# A nanobody at the tail end of serine acetyltransferase

The surface covered by this nanobody lies at the C-terminal end of its target, a serine acetyltransferase from Bacteroidota (the sequence may be just one domain). It comprises two short strands, the loop between them and a tail ending in a pair of arginines. The structures and outcomes described here all came from computation, and none was measured in an experiment.

Target: MAHSETGIDIHPGATIGEYFTIDHGTGVVIGETAVIGNNVKMYQGVTLGAKSFPLDENGNPIKGIQRHPRIGNNVIIYSNSTILGNITVGDGAIIGGNIWVDVDVPAGAKLVQRR

Starting nanobody: QVQLQESGGGLVAAGGSLRLSCAASGNIFNIQEMGWYRQAPGKERELVASITRRGNTDYADSVKGRFTISRDNAKNTVYLAMASLKPEDTAVYYCAADKRFYRIVNLPPADQDTYWGQGTQVTVSS

The two are predicted to dock like this:
């Protein structure tokens, strides 16, 4: 019941590789231009979002451009983390829980929240 | 841009004490962590001590009980009090500052992730 009301929100425009897994997937949001590689695992409350909508010369949002994260292969994203914008999370990276990421992440990097 | 200026290094006899200072200037409002790293000749740069905005500290095992990191928020300055110094503590000591809400724990600090000072030499004679 609660899962169906607060479940996974994956935009149909997202590109998702093989063996993508969402563990405890309540509150996961994946935006339109997100790209997810193979063997990626996410936990609850993860957002792959846009940072801002680029505007054309008339002030209107430009549609269809890459504005969401690209997640590499073999990435794990722990609960309640937010990854924003047209950035790349390198292969094998581990994104710890409860962090905010809006810049590229090197391959193999393990990110942990500062306390 | 953040600028870091270290001071307090020098030559000291084994068993002695030094206090390093690192003053931060520039766009410093959102610094999340500051700390001290050291690099001896032929070795990789290693964490010595760090302190977060909230006051949480972390120390290398080799310096626990001998070194104390502290921060004066009014002066935007971080200190490293070094006591019971050993020849093994001889290194260039670098101040570092980071604005991100996360730390990369399994890779050396990257220039794009971290602001660095110029370094100050600490030499401990036997």

Numbering runs sequentially along each chain rather than following an antibody scheme. Target residues are always labelled as such, and all others belong to the binder.

In the starting model, the binder's CDR3 loop ran alongside the target strand K110–Q113, hydrogen-bonding backbone to backbone. E33 in CDR1 and D98 in CDR3 formed salt bridges with target R114, while T52 and N56 in CDR2 met target R115. A script chose the replacements, making each variant from the running best, which at first was the starting design.

## 1. R54F, F101S, R103E and L107G

With R54F in CDR2 and F101S, R103E and L107G in CDR3, predicted binding was far weaker. The variant had no reliable placement on the target. R54 had only grazed target R115, but F101 and R103 had made backbone hydrogen bonds to target R114 and V112, and L107 had rested against target P106 and A109. Glycine removes that side chain and can loosen a loop, though no single replacement can be blamed.

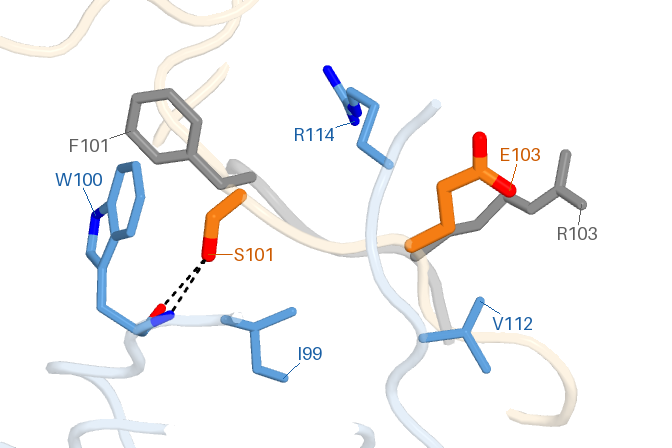
F101S and R103E near target I99, W100, V112 and R114, with old side chains in gray, new ones in orange and target residues in blue. Throughout, dashed lines are the polar contacts of just the one model drawn; some don't hold up in repeat predictions, and the text doesn't count them.

## 2. E33Y, N56Q, R100D and V105Q

The calculation strongly disfavored the combination of E33Y, N56Q, R100D and V105Q. No dependable pose emerged. Previously, E33 and R100 had engaged target R114, N56 had hydrogen-bonded to target R115, and V105 had lain against target K110 and V112. Glutamine is more polar than valine and less inclined to form a strand, which may have contributed.

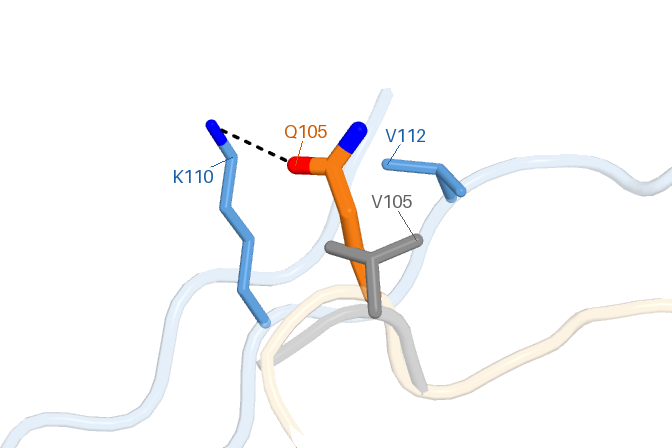
V105Q beside target K110 and V112.

## 3. R54W, N56D, Y102Q and R103I

When R54W, N56D, Y102Q and R103I were made together, the modelled interface deteriorated sharply. Y102 had covered a hydrophobic patch formed by target I99, V101 and L111, and R103 had leaned on target R114. N56D also put a negative charge where asparagine had bonded to the backbone of target R115. With the new pose uncertain, these effects could not be separated.

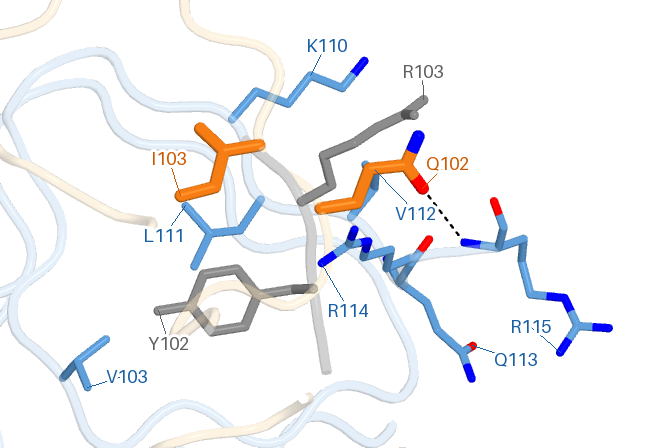
Y102Q and R103I with target V103 and the target stretch K110–R115.

## 4. R100W, Y102V, R103K and I104W

R100W, Y102V, R103K and I104W, all in CDR3, made predicted binding much weaker. The binder found no convincing position. Valine offers less surface than the tyrosine that had spanned the hydrophobic patch, while tryptophan is far bulkier than I104, which had nestled against target A109 and L111. A poor fit is plausible but unconfirmed.

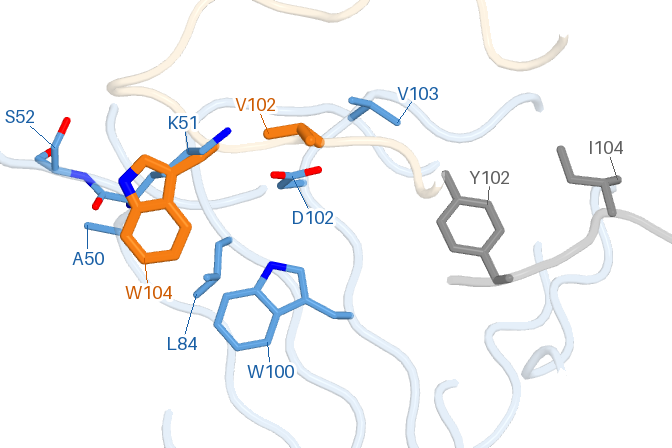
Y102V and I104W, with the variant laid onto the earlier design's pose, shown with target residues including L84, W100, D102 and V103.

## 5. R103Y

On its own, R103Y was disfavored by the calculation, and the binding geometry became uncertain. Arginine had paired its backbone with target V112 and packed against target R114. Tyrosine can make the same backbone bond, so the loss suggests that this spot suits a flexible, positively charged side chain better than a rigid ring.

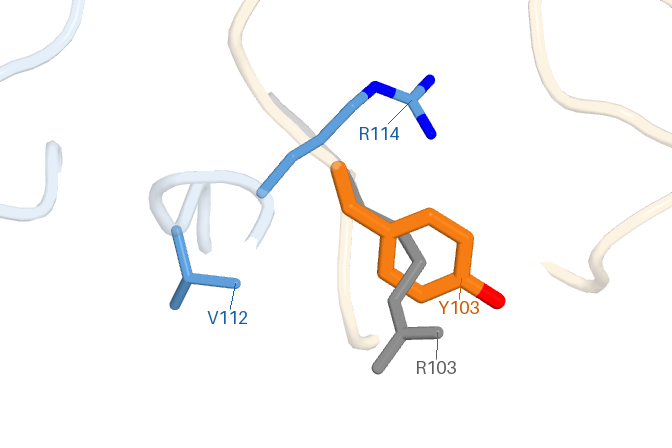
R103Y next to target V112 and R114.

## 6. F101H, Y102W, R103K and T114S

The modelled interface improved with F101H, Y102W, R103K and T114S, all in CDR3. H101 kept the backbone bond to target R114. W102 retained tyrosine's contacts with target I99, V101 and L111, reached target V103 too, and hydrogen-bonded to the backbone of target W100, as its ring NH allows. K103 added packing against target V112, while position 114 had no lasting contact before or after.

Nearby, I104 gained contact with target P106, and N106 lost its hydrogen bonds. Broader packing may explain the gain, but the credit belongs to the group. All four replacements entered the running best.

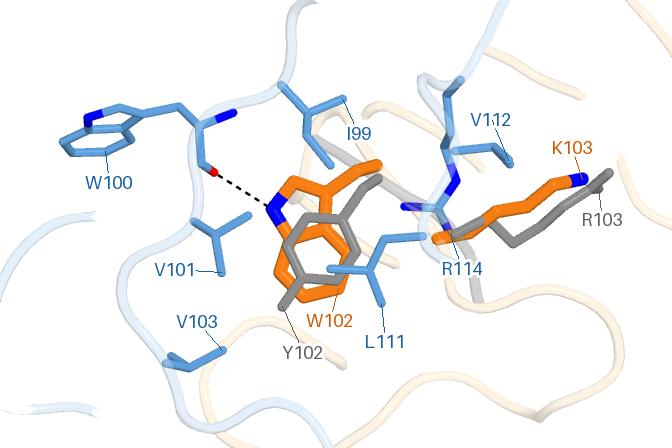
Y102W and R103K among target I99, W100, V101, V103, L111, V112 and R114.

## 7. E33D

Predicted binding was far weaker after the single CDR1 replacement E33D. Aspartate carries the same charge on a side chain one carbon shorter, and it still formed the salt bridge and packed against target R114. N106 even recovered its hydrogen bonds. The contacts do not explain this result, which shows that a conservative replacement can be costly.

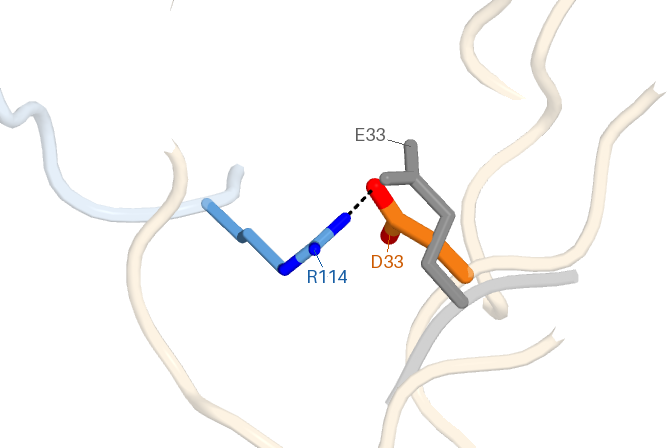
E33D facing target R114.

## 8. W102Q

W102Q left predicted binding about the same, and the running best kept tryptophan. Glutamine still touched target I99 and L111 and bonded to the backbone of target W100, but lost contact with target V101, V103 and R114. Neighboring CDR3 residues shed some packing, while H101 and N106 gained hydrogen bonds to target Q113 and G108. These may have compensated, and an aromatic ring appeared dispensable here.

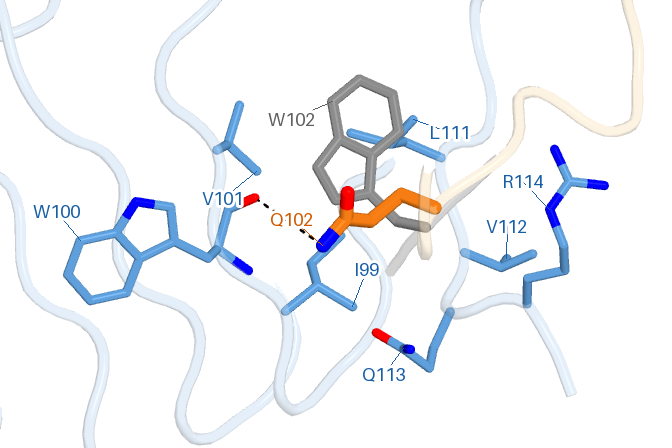
W102Q with target I99, W100, V101 and the target stretch L111–R114.

## 9. T52S, D98T, R100S and V105I

The calculation was largely indifferent to T52S, D98T, R100S and V105I, which were not kept. S52 held its hydrogen bond to target R115 but lost the packing. T98 gave up the salt bridge to target R114, and S100 lost both the one arginine had been making with target D102 and its contact with target V103. I105, branched like valine, preserved the contacts with target K110 and V112, and N106 regained its hydrogen bonds. In this setting, neither salt bridge seemed essential.

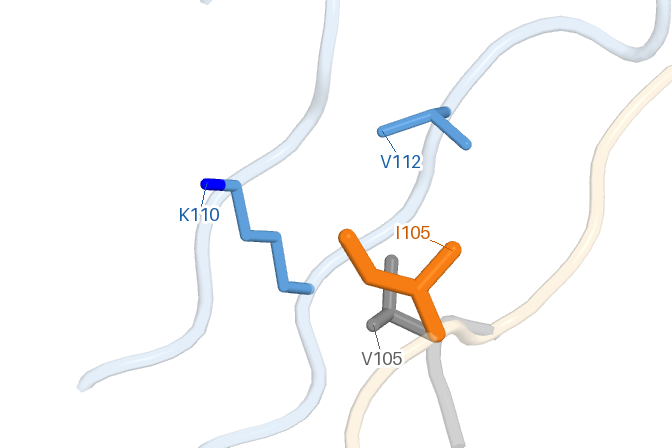
V105I against target K110 and V112.

## 10. T52E, D98Y, R100W and K103W

A large drop in predicted binding followed T52E, D98Y, R100W and K103W. The complex could not be modelled with confidence. T52 had touched target R115, while the other three had all contacted target R114. Three large rings may have crowded that arginine, and tryptophan at 103 recalled the lone tyrosine of variant 5.

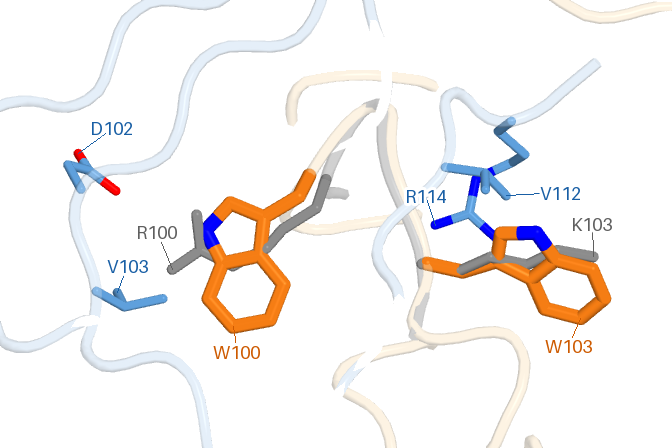
K103W and R100W near target D102, V103, V112 and R114.

## 11. K103D

K103D alone was strongly disfavored by the calculation. Aspartate kept the backbone bond to target V112 and formed a new salt bridge with target R114, and H101 gained contacts with target I99 and W100. However, position 103 stopped packing on target V112, D98 stopped packing on target R114, and T52 lost its bond to target R115. Another acid near E33 and D98 may have unsettled the arrangement around the tail. An apparently complementary charge was not enough.

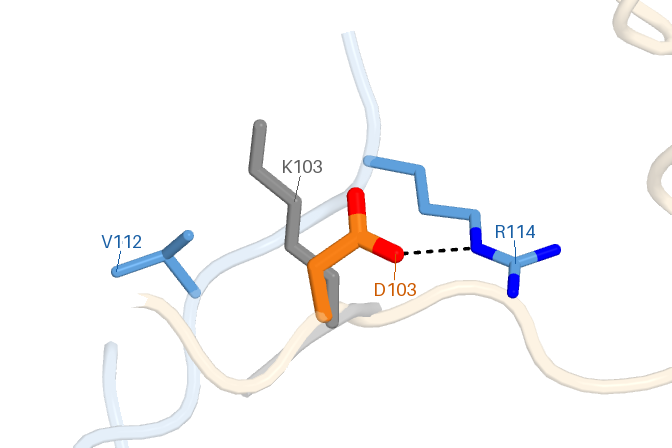
K103D beside target V112 and R114.

## 12. D111E

With D111E, late in CDR3, predicted binding was stronger, and the replacement joined the running best. Neither acid made lasting contact with the target. The change appeared at H101, which now packed against target I99 and W100 and hydrogen-bonded to the latter's backbone. An indirect effect on loop shape is possible, although the same contacts appeared in variant 11 and so cannot guarantee a gain.

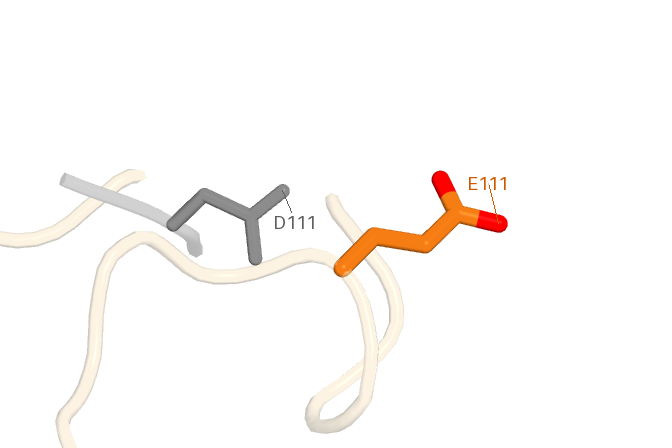
D111E, with the old binder laid onto the new pose and no target residue close enough to be drawn.

## 13. E33W, T52L, I104P and N106R

Together, E33W, T52L, I104P and N106R neither improved nor worsened the modelled interface appreciably, and were not carried forward. W33 lay against target R114 without a salt bridge, and L52 still touched target R115. P104 only brushed the strand where isoleucine had packed, and R106 kept just part of asparagine's contacts. Meanwhile, Q112 and D113 reached target R114, the latter through a salt bridge that may have stood in for that of E33.

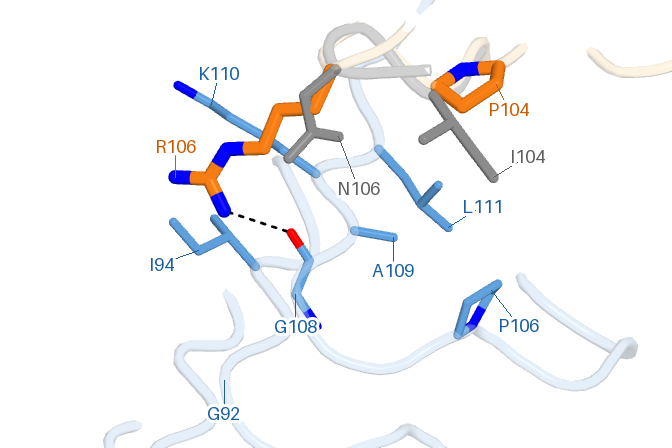
N106R and I104P near target P106, G108, A109, K110 and L111.

## 14. N56S, D98I, R100Y and V105L

The modelled interface deteriorated greatly with N56S, D98I, R100Y and V105L. The shorter S56 lost the hydrogen bond to target R115 and hardly reached it. I98 could not form a salt bridge with target R114, L105 no longer packed on target K110, and Y100 kept arginine's contacts. Variants 9 and 13 had tolerated losing the D98 bridge and the N56 bond respectively, so the losses may have compounded here.

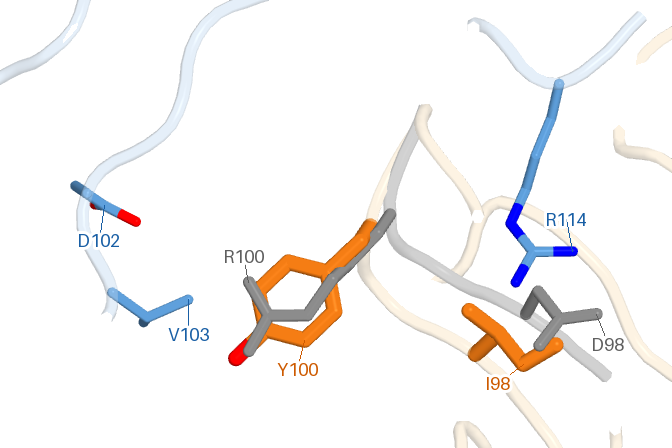
R100Y and D98I with target D102, V103 and R114.

## 15. H101I, W102L, V105E and N106Y

Predicted binding fell steeply with H101I, W102L, V105E and N106Y, and no trustworthy pose remained. H101 and W102 had both hydrogen-bonded to the backbone of target W100, which isoleucine and leucine side chains cannot do. Glutamate also put a charge where V105 had packed against the strand, and tyrosine displaced the asparagine bonded to target G108 and K110. Any of these could have contributed.

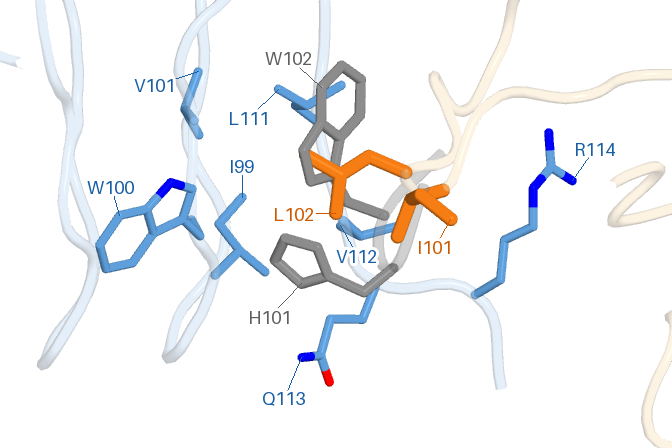
W102L and H101I near target I99, W100, V101, L111 and R114.

## 16. T52Q, R54Q, R100N and K103D

The set T52Q, R54Q, R100N and K103D was heavily disfavored by the calculation. Its placement on the target was unresolved. The CDR2 residues had bordered target R115, R100 had touched target V103, and K103 had packed on target V112 and R114. K103D had already been costly alone, making it a likely contributor.

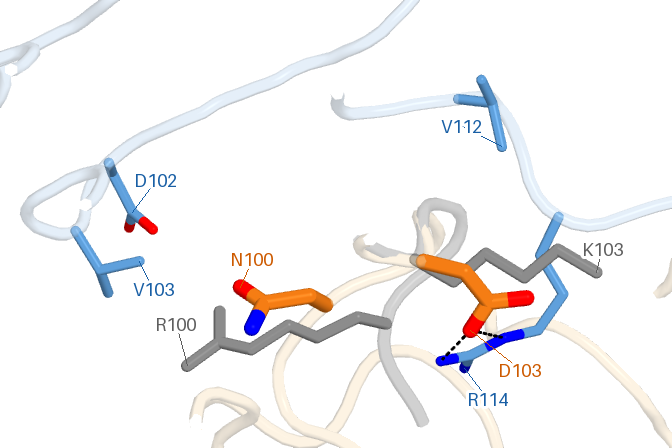
K103D and R100N with target D102, V103, V112 and R114.

## What this target wants from a binder

The best design overall was variant 12, carrying F101H, Y102W, R103K, D111E and T114S. Its predicted binding was far stronger than that of the start, with moderate confidence in the modelled interface.

Final nanobody: QVQLQESGGGLVAAGGSLRLSCAASGNIFNIQEMGWYRQAPGKERELVASITRRGNTDYADSVKGRFTISRDNAKNTVYLAMASLKPEDTAVYYCAADKRHWKIVNLPPAEQDSYWGQGTQVTVSS

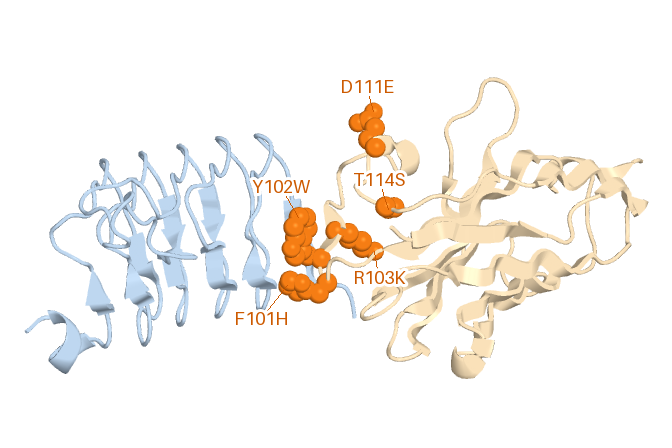
The whole final complex, with the target in pale blue, the binder in pale orange and side chains that differ from the start as orange spheres.

The predictions favor a CDR3 whose backbone pairs with target K110, V112 and R114 through positions 105, 103 and 101. They favor lysine or arginine at 103, and valine or perhaps isoleucine at 105. Histidine at 101 and tryptophan at 102 combine packing around target I99 with hydrogen bonds to target W100, though glutamine also served at 102. I104 and N106 cover the area around target A109, with some room for change. Away from the contacts, glutamate is preferred to aspartate at 111.

At the tail, the favored design holds target R114 with E33 and D98 and meets target R115 with T52 and N56, although each salt bridge could be lost in some setting. The clearest things to avoid, by these predictions, are aspartate at 33 and aspartate or tyrosine at 103. Aromatic rings at 100 and polar side chains at 105 also deserve caution, though they were only tried alongside other replacements.